# A nanobody against a VbhA antitoxin domain, one mutant at a time

The surface this nanobody covered was almost entirely helical. It held a patch of hydrophobic and aromatic side chains, with lysines, arginines and glutamates close by. It belonged to the target, an antitoxin VbhA domain-containing protein.

Target sequence: MSDKLDLEAQWPELFTQLDTKKRRAVVQSFAAAWHEGWKPNREDVENLTDYMRGAIDRPEYERRATETAECQRAAPQDIKTV

Starting nanobody (VHH): EVQLVESGGGVVQPGRSLRLSCAASGFSLEFSTMHWVRQAPGKGLEWIGYIGLLDDTDYNPSLKSLVTISRDDSTNTLYLQMNSLRAEDTAIYYCAKARGVLIRFTGNLGRYYWGKGTLVTVSS

A model of the two together, with the target as the first chain:
């Protein structure tokens, strides 16, 4: 669970309308984000899968992504080290 | 670890073209949103454009006719092609990798991994 990310197992219904190429792109994109500290959540996955299947356009994807970030995080930000 | 190394800068004559490279390691360009950004001397950062999943691309409207972003997934290298260079294109050019799932370039610099930049000087 904490050692493994398997979005298709956790939210299989979000991937049903994606072909193999798009499923791979989504899964790999979130795997990269997870290694960078992204906390798995259904809203982010639904947003990207809706975009990839053509259910929403890019402006709507970006609007939703901004709202999700605001709702989930006001966690203290560390000062960026250079 | 994510690393980005820009190259291809140098002194170039006005009117010429130049292709910059950004060698990426520690992640796959194919599954990331990547940006090119530049900073002219004494100026702020100017967003150039991005390339994302399945070659989703967009550009700064003021530069759109002059630039093209591409990538080679087999070498994990991002490119910026610039045409008809002018003195005003003199700048340090950076590639940047978005953290997480962002597509649009934001002013929050901590949301990105950055290269060290490559200097382009357009001069006679």
């Amino acid at each position: 669970m904490s050692d493994k990310l398997d979005l298709e197992a956790q939210w299989p219904e979000l991937f049903t309308q994606l072909d193999t190429k798009k499923r791979r792109a989504v899964v790999q994109s979130f795997a990269a984000a997870w290694h960078e500290g992204w906390k798995p959540n259904r809203e982010d996955v639904e947003n990207l899968t809706d975009y990839m299947r053509g259910a929403i356009d890019r402006p709507e994807y970006e609007r939703r992504a901004t709202e999700t970030a605001e709702c989930q995080r006001a966690a203290p930000q560390d000062i960026k080290t250079v | 670890e994510v690393q980005l190394v820009e190259s291809g800068g140098g002194v170039v004559q006005p009117g010429r073209s130049l292709r910059l490279s950004c060698a990426a390691s520690g992640f796959s360009l194919e599954f990331s949103t990547m940006h090119w950004v530049r900073q002219a001397p004494g100026k702020g950062l100017e967003w150039i454009g991005y390339i994302g999943l399945l070659d989703d691309t967009d550009y700064n409207p003021s530069l759109k006719s002059l630039v093209t972003i591409s990538r080679d997934d087999s070498t994990n290298t991002l490119y910026l092609q610039m045409n008809s260079l002018r003195a005003e294109d003199t700048a340090i050019y950076y590639c940047a990798k978005a953290r997480g799932v962002l597509i649009r370039f934001t002013g929050n610099l901590g949301r990105y991994y950055w290269g060290k930049g490559t200097l382009v000087t357009v001069s006679s």

Every verdict on binding here, like every structure, came from computation rather than measurement. Each mutant was built on the best design so far, called the reference, and compared with it. Mutations always belong to the binder, and numbering runs sequentially along each chain, without an antibody scheme.

## The hydrophobic patch and the target's Glu36

Leu53Glu + Val101Arg compromised predicted affinity. In the starting design, Leu53 of CDR2 lay against the target's Ser29 and Met52. Val101 of CDR3 touched the target's Phe30 and made a backbone hydrogen bond to its Tyr61. The mutant could not be placed reliably on the target. Burying charges against a largely nonpolar surface was probably costly, though either mutation could have been responsible.

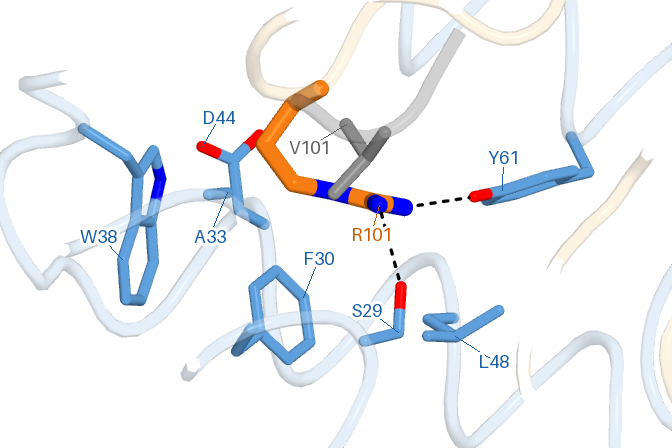
Val101Arg, with the old side chain in gray, the new one in orange and target residues, including Phe30, Trp38 and Tyr61, in blue. Each close-up shows one of several predicted models, with close polar atoms joined by dashes; the discussion ignores those that don't recur across predictions.

Where Arg99Ile was made, predicted affinity climbed. The CDR3 arginine had only grazed the target's Glu36, whereas isoleucine settled against it, and the binder's Asp56 gained packing with the target's Tyr51. Arginine looks like the natural partner for glutamate, but it had formed no salt bridge, and a compact branched side chain apparently fitted better. This mutant became the reference.

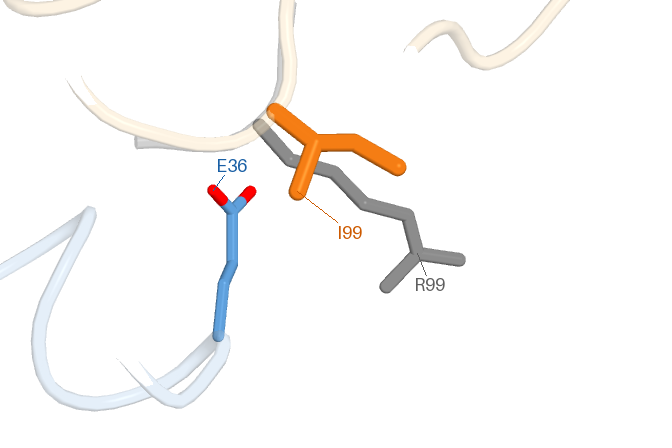
Arg99Ile beside the target's Glu36.

## CDR1 and the salt bridges

Against that new baseline, Phe31Trp + Lys97Tyr sharply lowered predicted affinity. Phe31 of CDR1 had rested on the target's Arg24, Ala25 and Gln28, while Lys97 of CDR3 formed a salt bridge with its Glu36. No trustworthy complex emerged for the mutant. Tyrosine cannot replace lysine's charge, and tryptophan may have been too large for the phenylalanine's place.

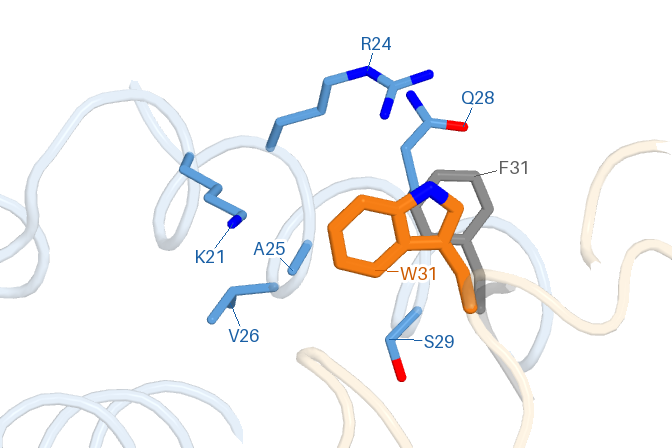
Phe31Trp laid onto the earlier design's pose, near the target's Arg24, Ala25 and Gln28.

After Phe31Leu + Asp58Leu, the binder showed a large loss in computed affinity. The pair removed the CDR1 ring along with a CDR2 aspartate that had touched the target's Arg58 and formed a salt bridge with it. The mutant's binding mode was again uncertain. Leucine offers neither a flat aromatic face nor a negative charge, and both losses may have mattered.

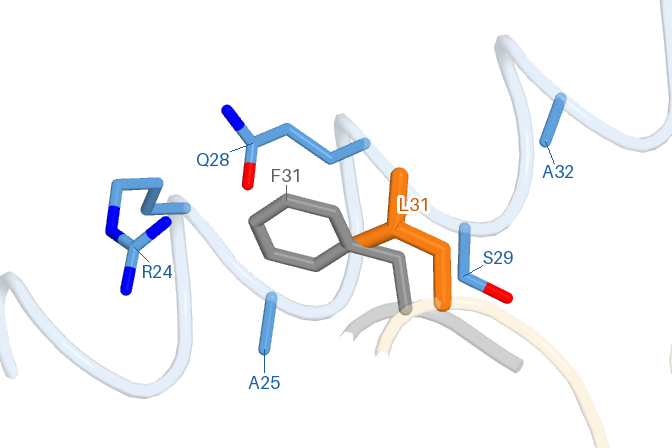
Phe31Leu with the target's Arg24, Ala25, Gln28, Ser29 and Ala32.

Thr33Val was predicted to disfavor complex formation. Neither side chain at this CDR1 position kept a steady contact with the target, although the binder's Asp56 lost its packing against the target's Tyr51. Direct contacts did not explain the result. Valine has a methyl where threonine has a hydroxyl, so that hydroxyl may have helped organize the binder's own loops.

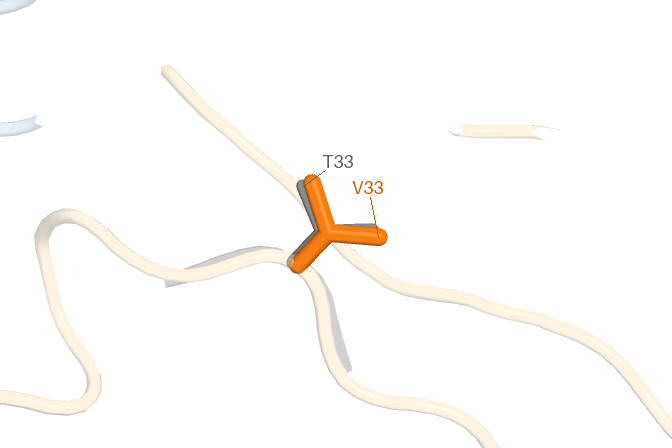
Thr33Val, with no target residue close enough to be drawn.

## Around the target's Arg58

For Asp58Arg + Ile103Leu, the modelled result was a loss in binding relative to the reference. The binder's new arginine still touched the target's Arg58, but like charges now stood in place of a salt bridge. In CDR3, Ile103 had contacted the target's Tyr51 and Tyr61, whereas leucine contacted Tyr61 and Glu62.

The binder's Tyr50 and Asp56 also lost packing, and its Gly100 lost a backbone hydrogen bond to the target's Glu36. Repulsion was a plausible cause, but could not be separated from the change of shape at position 103.

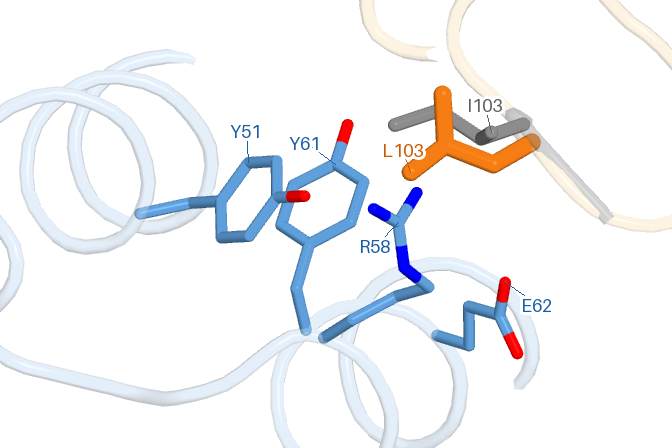
Ile103Leu among the target's Tyr51, Arg58, Tyr61 and Glu62.

Predicted affinity for Leu54Trp + Asp58Tyr was severely compromised. Leu54 of CDR2 had nestled among the target's Lys21, Lys22, Ala25 and Met52, and the binder's Asp58 had paired with the target's Arg58. The mutant had no dependable pose to inspect. Tryptophan may have crowded its site, while tyrosine gave up the charge needed for the salt bridge.

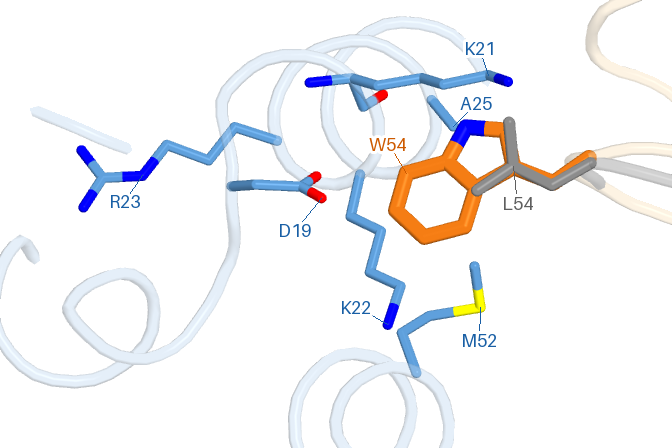
Leu54Trp laid onto the earlier design's pose, near the target's Lys21, Lys22, Ala25 and Met52.

With Arg104Glu in place, computed affinity rose. The CDR3 arginine had hydrogen-bonded to the target's Thr66 and met its Glu62 through packing and a backbone hydrogen bond. Glutamate gave up Thr66, kept those Glu62 contacts and added a salt bridge to the target's Arg58. That attraction seemed to outweigh having a negative charge near Glu62. The mutation joined Arg99Ile in the reference.

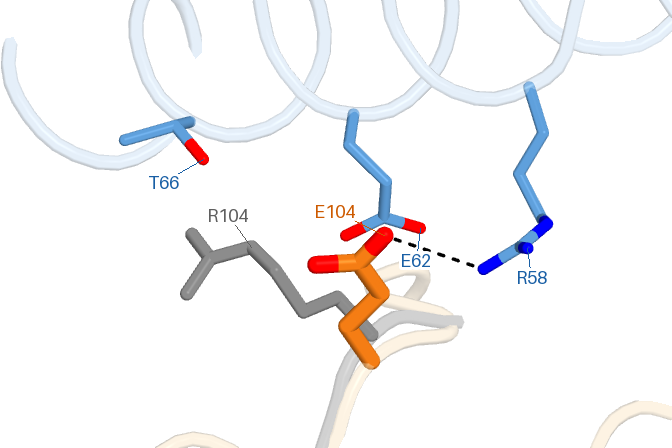
Arg104Glu with the target's Arg58, Glu62 and Thr66.

## CDR3 against the target's Glu36 and Tyr61

Relative to the updated reference, Ile99Phe greatly lowered predicted affinity. In this comparison both isoleucine and phenylalanine only brushed the target's Glu36. However, the binder shifted its pose, and its Trp114 picked up a contact with the target's Ile79. The shift suggested that the larger ring was hard to accommodate in the earlier arrangement.

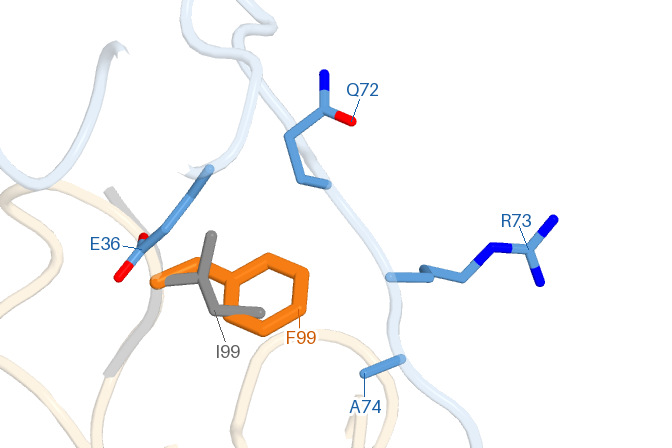
Ile99Phe, with the old binder laid onto the new pose, near the target's Glu36, Gln72, Arg73 and Ala74.

After Leu102Ile + Ile103Pro, expected affinity fell far below that of the reference. Binder position 102 kept its contact with the target's Ala65. Proline at 103 still touched the target's Tyr61 and now leaned on Glu62, but lost isoleucine's packing with Tyr51 and backbone hydrogen bond to Glu62.

The binder's Glu104 lost its own backbone bond to that glutamate, although its Asp56 gained a salt bridge with the target's Arg58. Proline lacks an amide hydrogen and restricts the backbone, making it the likelier culprit, but it was not tested alone.

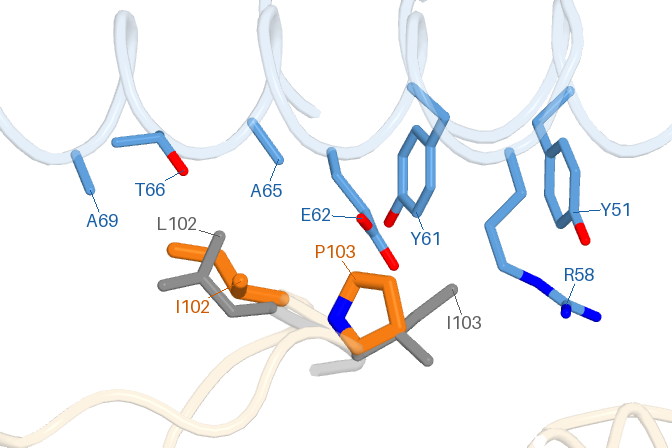
Ile103Pro and Leu102Ile near the target's Tyr51, Tyr61, Glu62 and Ala65.

Ile103Arg + Arg111Ser was expected to strongly disfavor the complex. The binder's Arg103 kept contact with the target's Tyr61 and formed a salt bridge with Glu62. It also lost the Tyr51 packing and the backbone hydrogen bond, and brought positive charge near the target's Arg58. Further along CDR3, Ser111 removed a like-charge approach to the target's Arg73 and made no lasting contact. The favorable changes in charge apparently could not repay what was lost.

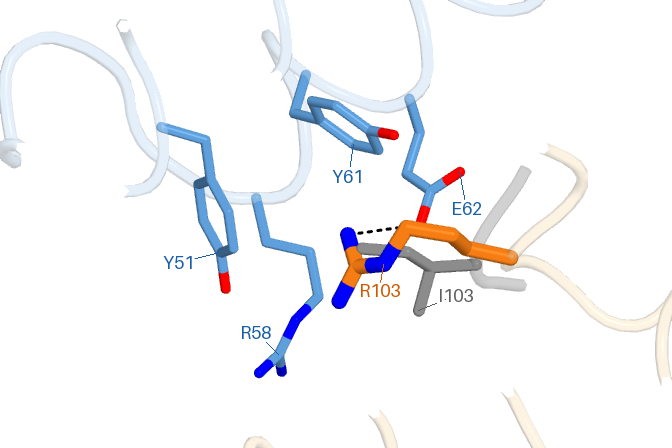
Ile103Arg among the target's Tyr51, Arg58, Tyr61 and Glu62.

## The target's Ala25 helix and the flanks of CDR3

Modelled binding for Phe31Leu + Leu54Tyr showed a large loss against the reference. The binder's Phe31 and Leu54 had covered neighboring parts of the target between Lys21 and Gln28, both touching Ala25. The mutant found no convincing placement. Shrinking one side chain while enlarging the other probably spoiled the fit along this helix.

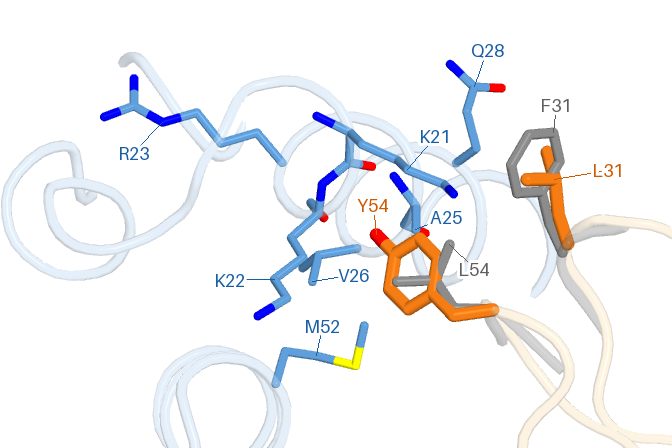
Leu54Tyr and Phe31Leu laid onto the earlier design's pose, near the target's Lys21, Lys22, Ala25, Gln28 and Met52.

Ala98Ser + Asn108Asp fell in the improved class for predicted affinity. In CDR3, position 98 only skimmed the target's Glu36 before and after, and position 108 had no stable target contact in either form. The binder's Leu102 did gain packing against the target's Glu62. The contacts explained little, though a subtle adjustment of the loop was possible. Both mutations were carried forward.

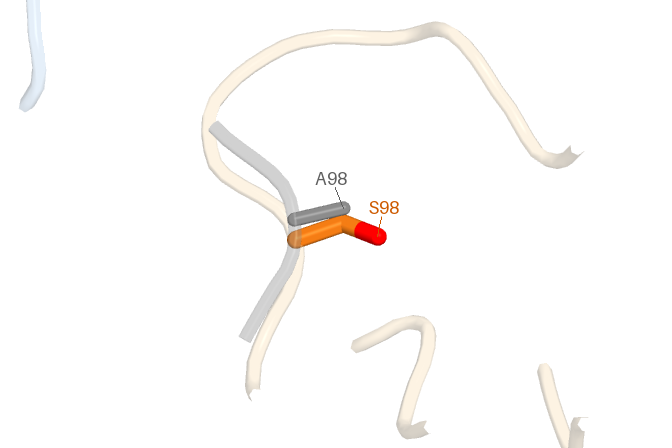
Ala98Ser, with no target residue near enough to be shown.

Where Leu53Ser + Glu104Lys was introduced, predicted affinity dropped steeply. The binder's Leu53 had by now been touching the target's Ala25, Ser29, Leu48 and Met52, and its Glu104 had paired with the target's Arg58. The mutant's geometry was too uncertain to read. Serine would probably leave the hydrophobic patch underfilled, and lysine could turn attraction to Arg58 into repulsion.

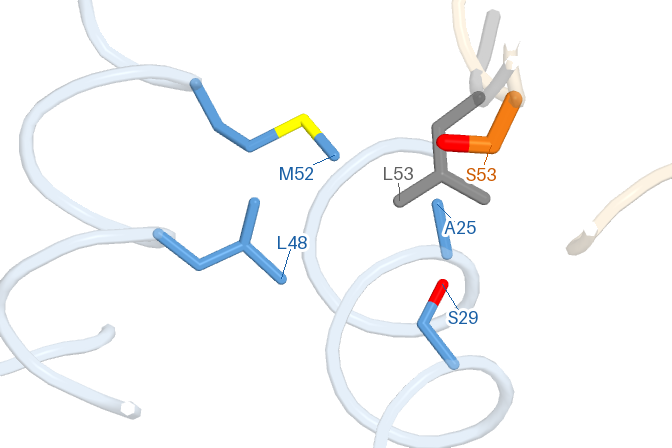
Leu53Ser facing the target's Ala25, Ser29, Leu48 and Met52.

Compared with the reference, Ile99Arg + Asp108Asn lowered computed affinity by a wide margin. Both mutations restored starting residues. Arginine made only glancing contact with the target's Glu36, where isoleucine had sat snugly, and position 108 still made no steady contact. The binder's Leu53, Asp56 and Leu102 lost packing with the target's Leu48, Tyr51 and Glu62, respectively. This agreed with the earlier preference for Ile99, but left the contribution of Asp108 unresolved.

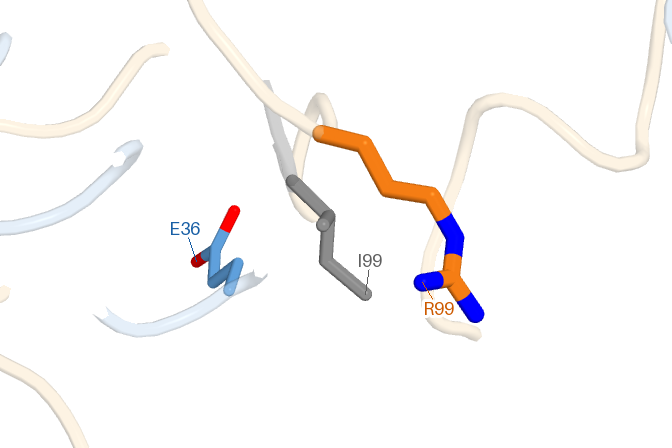
Ile99Arg beside the target's Glu36.

## CDR3 along the target's Glu62 helix

After Leu102Phe + Thr106Ser, the binder showed a gain in predicted affinity. Leu102 had rested on the target's Glu62 and Ala65, and phenylalanine extended that coverage to Thr66. The binder's Glu104 also gained packing against the target's Arg58, while position 106 had no persistent contact either way. The broader ring offered the simplest explanation, although serine may have contributed. Both entered the reference.

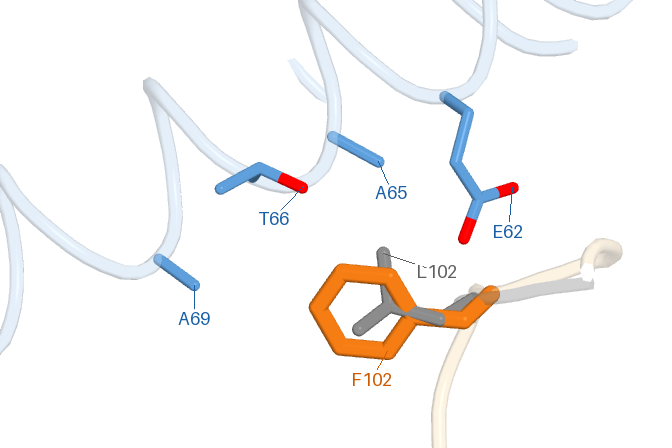
Leu102Phe against the target's Glu62, Ala65, Thr66 and Ala69.

Phe102Gly + Glu104His was predicted to weigh heavily against complex formation. Glycine lost the ring's contacts with the target's Glu62, Ala65 and Thr66. Histidine kept the packing and backbone bond with Glu62 but no longer engaged the target's Arg58. Elsewhere, the binder's Leu53 lost contact with the target's Met52, and its Arg111 approached the like-charged Arg73 of the target. New contacts from the binder's Asp56 and Ile103 apparently did not compensate, and the reference stood.

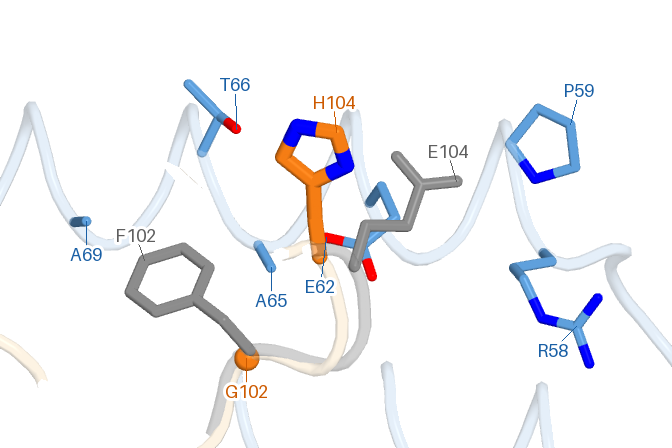
Glu104His and Phe102Gly near the target's Arg58, Glu62, Ala65 and Thr66.

## The whole interface

The best design combined Ala98Ser + Arg99Ile + Leu102Phe + Arg104Glu + Thr106Ser + Asn108Asp, all in CDR3. Its predicted binding was far better than the starting design's, and its interface was modelled with confidence.

Final sequence: EVQLVESGGGVVQPGRSLRLSCAASGFSLEFSTMHWVRQAPGKGLEWIGYIGLLDDTDYNPSLKSLVTISRDDSTNTLYLQMNSLRAEDTAIYYCAKSIGVFIEFSGDLGRYYWGKGTLVTVSS

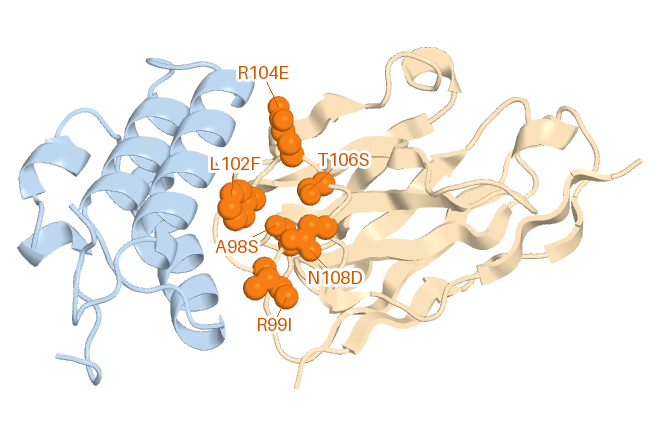
The final complex, with the target in pale blue, the binder in pale orange and side chains that differ from the start as orange spheres.

Around the target's Ala25 and Met52, the predictions favored keeping the binder's hydrophobic Phe31, Leu53 and Leu54. They also favored keeping Val101, which ended up against the target's Phe30, Trp38 and Asp44. These positions changed only in double mutants, so their individual importance remained an inference.

Among the charges, the predictions favored acidic binder residues at 58 and 104 facing the target's Arg58, and Lys97 facing its Glu36. The binder's Tyr50, Asp56 and Gly100 added hydrogen bonds. Elsewhere in CDR3, the preferred combination was a compact isoleucine at 99, an aromatic ring at 102, and an isoleucine at 103 that met the target's Tyr51 and Tyr61 while its backbone bonded to Glu62.

The mutants that fared worse suggested what to avoid: positive charge near the target's Arg58, polar or charged residues at binder positions 53 and 101, larger aromatics at 31, 54 or 99, loss of the ring at 31 or 102, and proline at 103. The predictions also preferred threonine to valine at 33, a reminder that a residue can matter without steadily touching the target.